Substitutions in a minibinder against a bacterial VOC family protein

The target is a bacterial VOC family protein, with the sequence: MGDAIGTVGAVVINVADYEAEKAFWGAFLGTGILREFPGICWFEPQHEGGVCVALQQSDAPGDTGGRVHLDTGVADIAEARARIEELGGSHVEDHEIMGFRWAIMADPEGNRFCIASGEG

The starting design is a 72-residue minibinder: NAAAASAASAALDAAEDAVIRLMFTRMFWLMLEKGLVSEEEEDEVFEEIKEEYEEFMRELRERRERRRRRQQ

Co-folded model of the target and the binder:
Amino acid sequence: MGDAIGTVGAVVINVADYEAEKAFWGAFLGTGILREFPGICWFEPQHEGGVCVALQQSDAPGDTGGRVHLDTGVADIAEARARIEELGGSHVEDHEIMGFRWAIMADPEGNRFCIASGEG
Amino acid sequence: NAAAASAASAALDAAEDAVIRLMFTRMFWLMLEKGLVSEEEEDEVFEEIKEEYEEFMRELRERRERRRRRQQ
Repeated sequence: MGDAIGTVGAVVINVADYEAEKAFWGAFLGTGILREFPGICWFEPQHEGGVCVALQQSDAPGDTGGRVHLDTGVADIAEARARIEELGGSHVEDHEIMGFRWAIMADPEGNRFCIASGEG
Repeated sequence: NAAAASAASAALDAAEDAVIRLMFTRMFWLMLEKGLVSEEEEDEVFEEIKEEYEEFMRELRERRERRRRRQQ
């Protein structure tokens, strides 16, 4: 076993009724909103160094990216992808917008998650 | 030891930075996907999101600095 490939930073929940789900999760977590934009928000972590819960509005939650997925940070996307594939995971797709890049990967059973790096 | 702990802390900060960048970038992507941003507006909206991301990162770095000082 080597060092970790990635670090979980957020748990993203895809939701159809955004305002109702935001109210539910805000009450459950007991935290304020760290950042919010139309149809997406991040709650404050419950403790220092904790993961953030995020909500992402989707008209069909569960179809694209699953109902819940992890956002993770890796040192290098290409290197992490190779290591994930060695473990039985797979690559789903790459995204790039205005020089910012991330990849969607899947574990061996097809559960999708995202990897990103601070350098691209 | 202190050197190993410092390297581990820097690695966790880098991973956190990457996920925060992803959060802001995905927001822009979703706005495009939902048709909330016209092609004419793309550069302007992107720059606004980038400025907000940079402000968020400045605040986060200050918070990290204050945490380290409290731990001395």

All structures and binding outcomes here come from computation, not from experimental measurement.

The first variant combines A18T, L30Y and K34S in the binder's first helix, and it is predicted to weaken binding. T18 adds contact with the target's G73 and A116, while the binder's nearby A15 and V19 lose G73 and D71, respectively. Y30 trades target I40 for Q57, and S34 gives up the lysine's hydrogen bonds to Q57. The threonine may be crowding its neighbors, but the substitutions cannot be separated here.

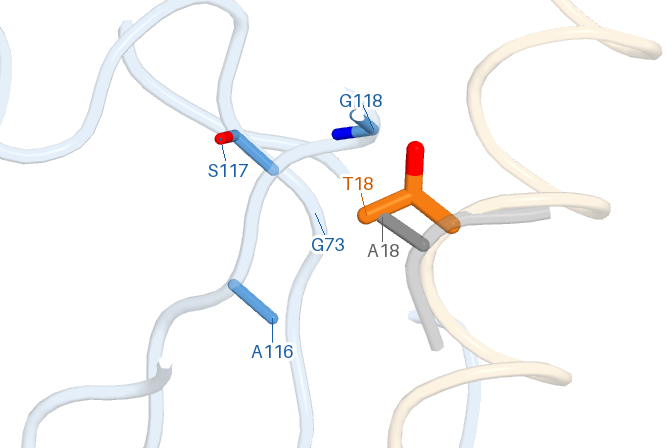
A18T beside target G73, A116, S117 and G118, with the old side chain in gray, the new one in orange and the target's residues in blue. These views use one predicted model apiece and draw its polar contacts as dashes; the text goes by what most predictions agree on, which may be fewer bonds.

L22N with E42D is also predicted to bind more weakly than the parent, the best design so far. The binder's L22 ordinarily rests against target D71, W102 and A116, whereas its E42, in the second helix, makes no lasting contact. The variant cannot be placed on the target with confidence. A polar amide in a largely nonpolar site is the likelier cause, though that is an inference.

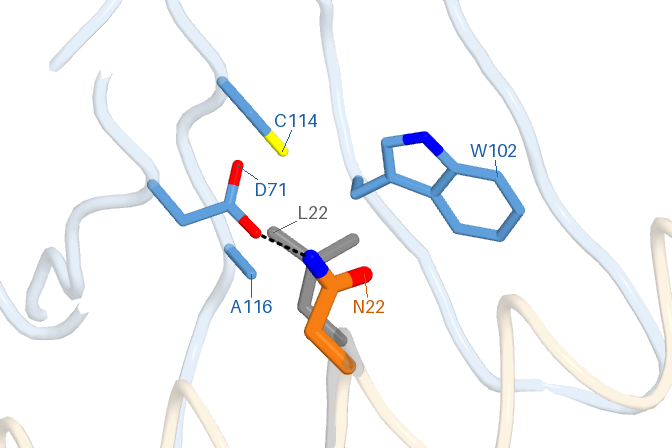
L22N with target D71, W102, C114 and A116.

With V19A and M23A together, predicted affinity decreases sharply. In the parent, V19 lies against target G9, D71 and T72, and M23, a helical turn along, meets target W42. No reliable binding mode emerges for the variant. Trimming both side chains presumably leaves a hollow in the middle of the interface, although we cannot say which loss matters more.

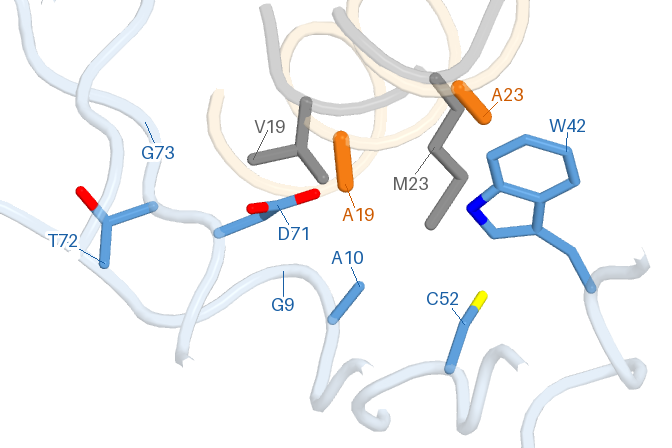
V19A and M23A among target G9, A10, W42, D71, T72 and G73.

Pairing F24Y with L30Y leaves predicted binding about the same. Y24 lies against target R35 just as the phenylalanine does. Y30 keeps target Q56 and exchanges I40 for G39, and the binder's M23 picks up target L34. Both positions seem to accept a tyrosine, which suggests that L30Y alone does not explain the first variant's result.

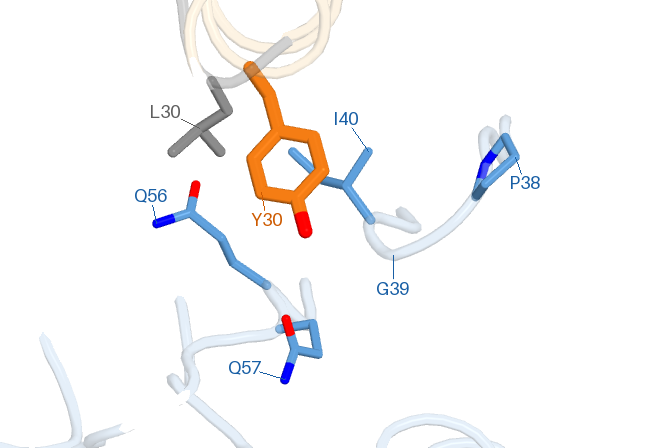
L30Y near target P38, G39, I40, Q56 and Q57.

L22V on its own comes out behind in the prediction. As with asparagine here, the model finds no convincing placement, so the leucine's contacts with target D71, W102 and A116 have no counterpart to inspect. Valine is nonpolar but shorter, and it branches close to the backbone, which suits a helix less well. The site apparently needs leucine's reach and shape as well as its hydrophobicity.

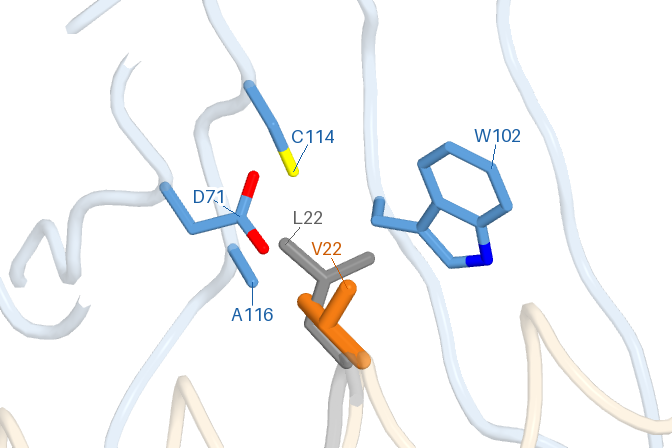
L22V with target D71, W102, C114 and A116.

The combination of K34M and E42R makes little difference to predicted affinity. M34 drops the lysine's hydrogen bonds to target Q57, R42 stays clear of the target, and the binder's R70 gains a salt bridge to target E48. Unless that bridge compensates, the bonds to Q57 are worth little, as is common where water can take their place.

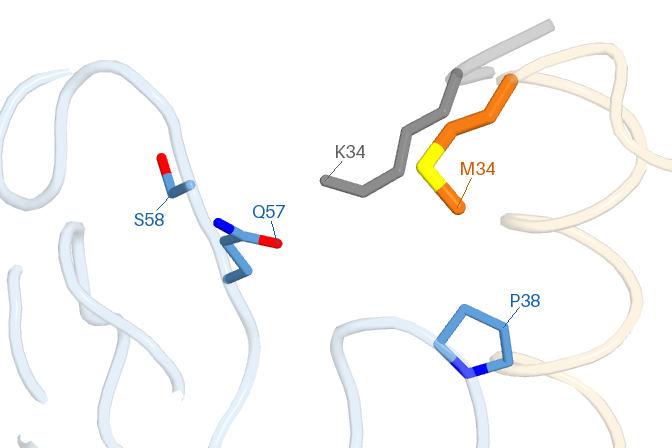
K34M near target P38, Q57 and S58.

W29I is predicted to bind about as well as the parent. The tryptophan spans target H95, I97 and W102, while isoleucine reaches only W102. Losing so much surface without a clear penalty suggests that this large ring contributes less than its size implies.

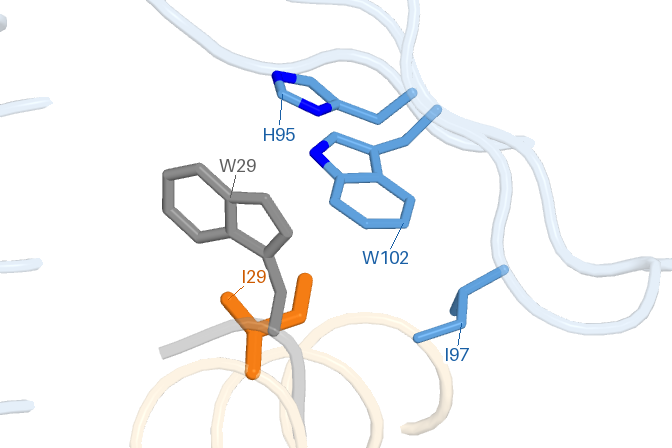
W29I with target H95, I97 and W102.

L12F, too, comes out level in the prediction. The binder's L12 only grazes target T7, and phenylalanine finds no stable contact. Farther away, the salt bridge between binder R67 and target E48 disappears without evident cost. Both places appear to be peripheral.

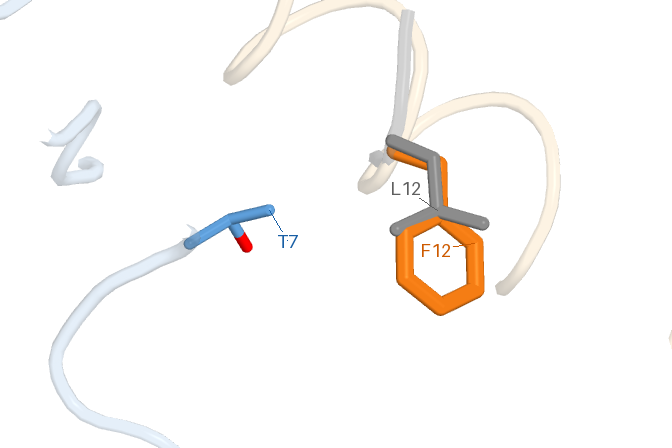
L12F beside target T7.

R26K is predicted to strengthen binding. Lysine makes the same hydrogen bond to target H69 and the same salt bridge with D71 as arginine, so the contacts alone do not explain the gain. Its compact charged tip may fit this polar spot more easily than a broad guanidinium group. The variant becomes the parent, and K26 is carried forward.

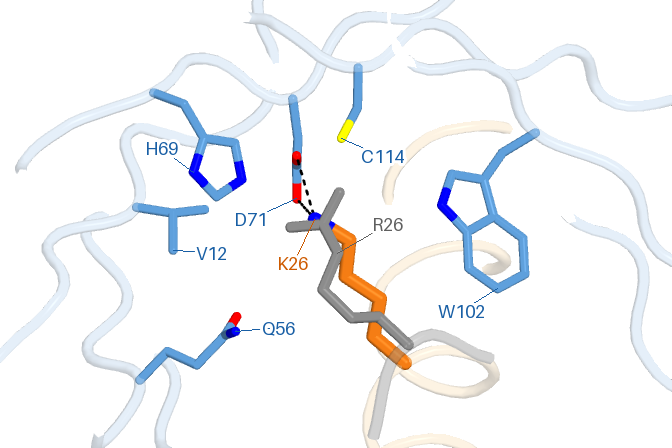
R26K among target V12, Q56, H69, D71, W102 and C114.

Introducing R21D and L22P together decreases predicted affinity. The binder's R21 and L22 both touch target F100 in this parent, and both replacements lose it. D21 lies against target S117 and G118 instead, and P22 keeps D71 and A116 but lets go of W102. The whole binder shifts, pulling its A15 away from target T7 and G73. Proline probably distorts the helix while underfilling the leucine's site, though the aspartate may share responsibility.

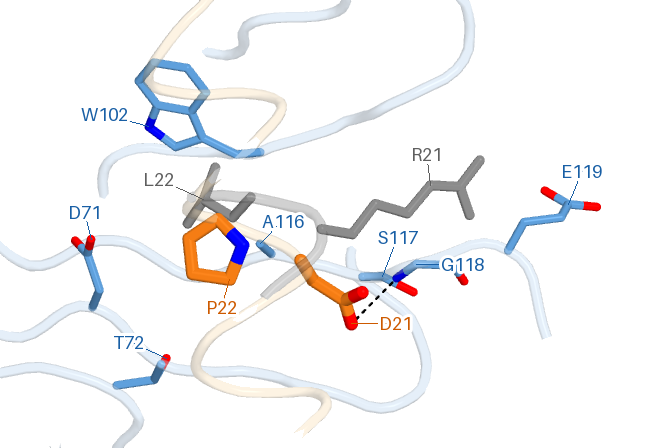
R21D and L22P with target D71, W102, A116, S117 and G118.

T25I has no appreciable effect on predicted binding. Isoleucine meets the same target residues as threonine does in this parent, I97, F100 and W102, while the binder's A18 slips off target A116. A more hydrophobic side chain might seem suited to these neighbors, but it reaches nothing new.

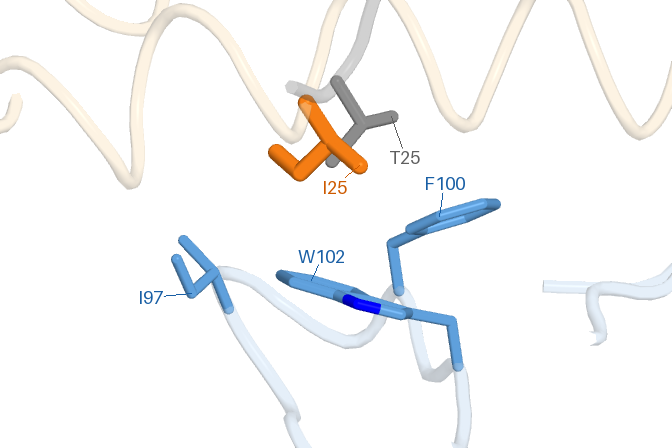
T25I against target I97, F100 and W102.

With F46Y, in the second helix, predicted affinity holds steady. Either ring rests on target M98, and the added hydroxyl finds no partner on the target, so the parent stays as it is.

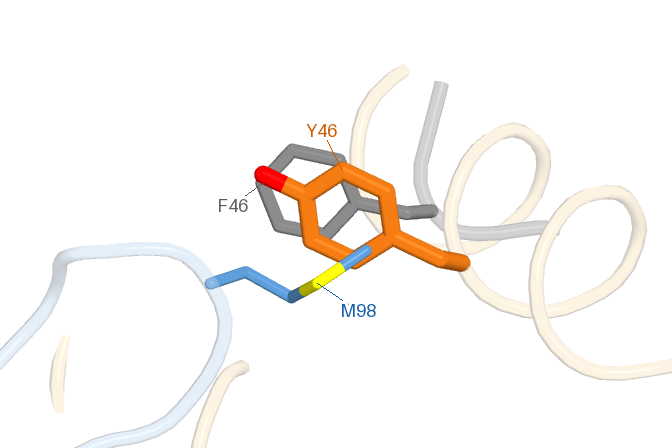
F46Y beside target M98.

M27A comes out ahead in the prediction. Methionine touches target F37 and I40, and alanine retains only F37. Around it, however, the binder's F24 now reaches F37 and its M31 reaches target P38, while the salt bridge from binder E52 to target R35 is lost. The smaller side chain may let the helix settle closer to the target's F37 and the adjoining loop. A27 joins K26 in the new parent.

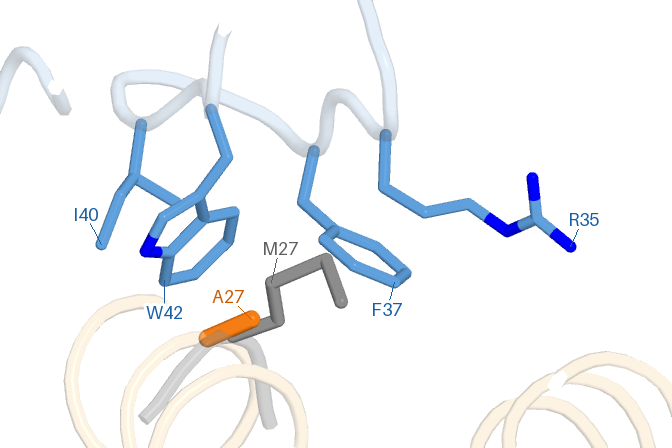
M27A with target R35, F37, I40 and W42.

A18W is predicted to bind more weakly. Alanine sits against target S117, whereas tryptophan extends over G9, D71, T72 and G73. The binder's A15 loses T7 and G73 and its V19 loses D71, although E52 regains its salt bridge to target R35. A15 and V19 suffered similar losses in the variant containing A18T, so anything larger than alanine here may wedge the helix away from the target.

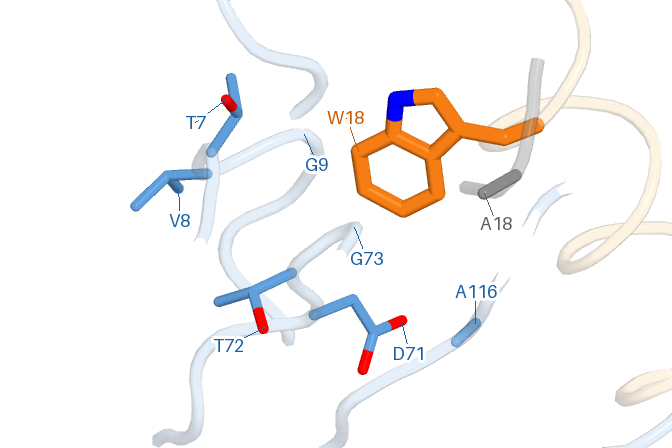
A18W among target T7, G9, D71, T72, G73 and A116.

W29D leaves the prediction essentially unchanged. Aspartate still touches target I97 and W102 but not H95. The binder's L30 gains target G39, and its K34 loses a hydrogen bond to the backbone of Q57. Since both isoleucine and a small charged residue can replace the tryptophan, position 29 is probably exposed enough to be permissive.

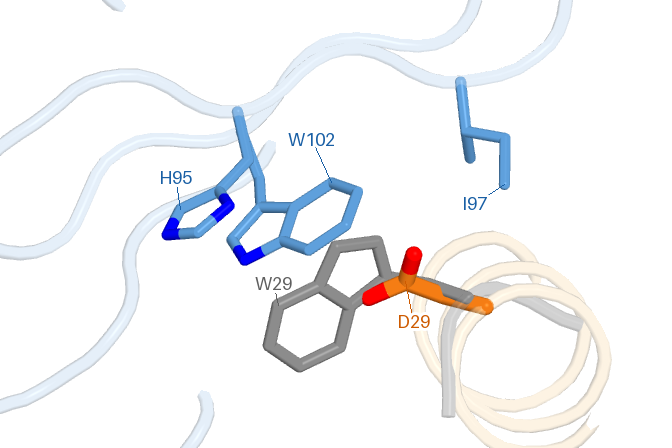
W29D with target H95, I97 and W102.

When A15R is combined with L30I, predicted affinity increases. R15 keeps the alanine's contacts with target T7 and G73, extends to G6 and V74, and hydrogen bonds to T7. I30 holds target Q56 and recovers I40, which leucine does not reach in this parent. The binder's L12 also settles on T7, while V19 loses target D71 and K34 loses its bond to the Q57 backbone. Arginine's long chain and polar tip look well suited to this edge of the site, but neither substitution is tested alone. Both pass into the new parent.

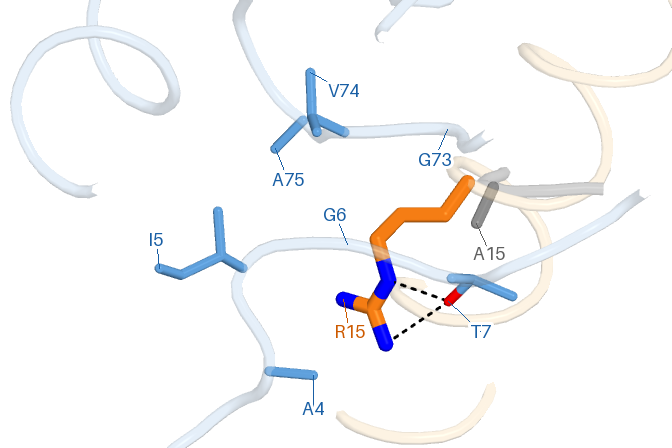
A15R among target A4, I5, G6, T7, G73, V74 and A75.

The variant carrying D13E, M23F and I30L is predicted to bind more tightly. Position 13 stays off the target with either acid, and the restored L30 touches target I40 and Q56 just as isoleucine does. The visible change is at position 23, where methionine meets only target W42 but phenylalanine lies against R35, F37, I40, C41 and W42. The binder's V19 and I20 also come onto W42, and V19 regains target D71. An aromatic ring filling this patch is the most plausible explanation, though M23F is not isolated. All three substitutions are kept.

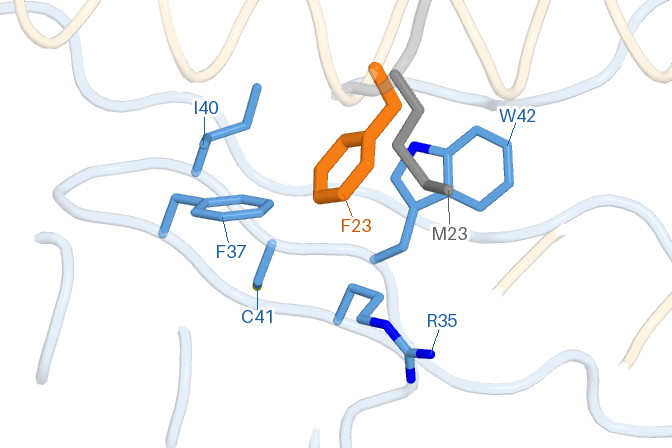
M23F against target R35, F37, I40, C41 and W42.

This variant is the best of the run. It differs from the start by D13E, A15R, M23F, R26K and M27A, has a confidently modelled interface, and is predicted to bind far more tightly than the starting design.

Its sequence is: NAAAASAASAALEAREDAVIRLFFTKAFWLMLEKGLVSEEEEDEVFEEIKEEYEEFMRELRERRERRRRRQQ

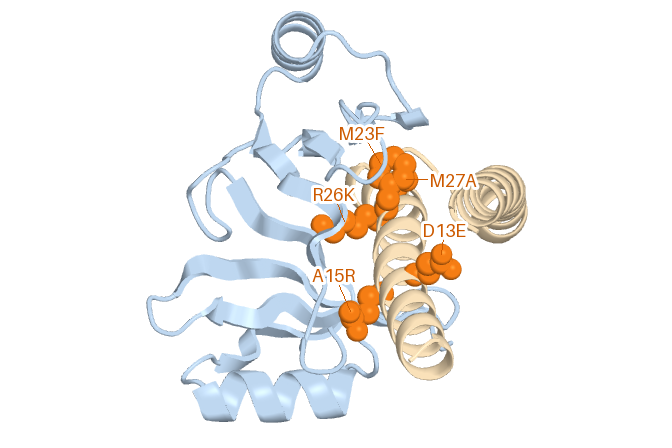
The final complex, with the target in pale blue, the binder in pale orange and the side chains that differ from the start as orange spheres.

The predictions favor a binder whose first helix lies close against the target's strands, with positions 19, 22, 23 and 26 at the heart of the interface. That means valine at 19 against target G9, D71 and T72, leucine at 22 against W102 and A116, and a large nonpolar residue at 23, with phenylalanine in the best design, against F37, I40 and W42. Position 26 does best with lysine, paired with target D71 and H69. Alanine is preferred beside this core at 18 and 27, and arginine at 15, reaching along the target's G6 and T7, accompanies a predicted gain.

Binder positions 12, 24, 25, 29, 30, 34, 42 and 46 each tolerate at least one replacement with little predicted change. What the predictions disfavor is a shorter, polar or helix-breaking residue at 22, alanine at both 19 and 23, and bulk at 18, where extra contacts appear to come at the expense of a closely seated helix.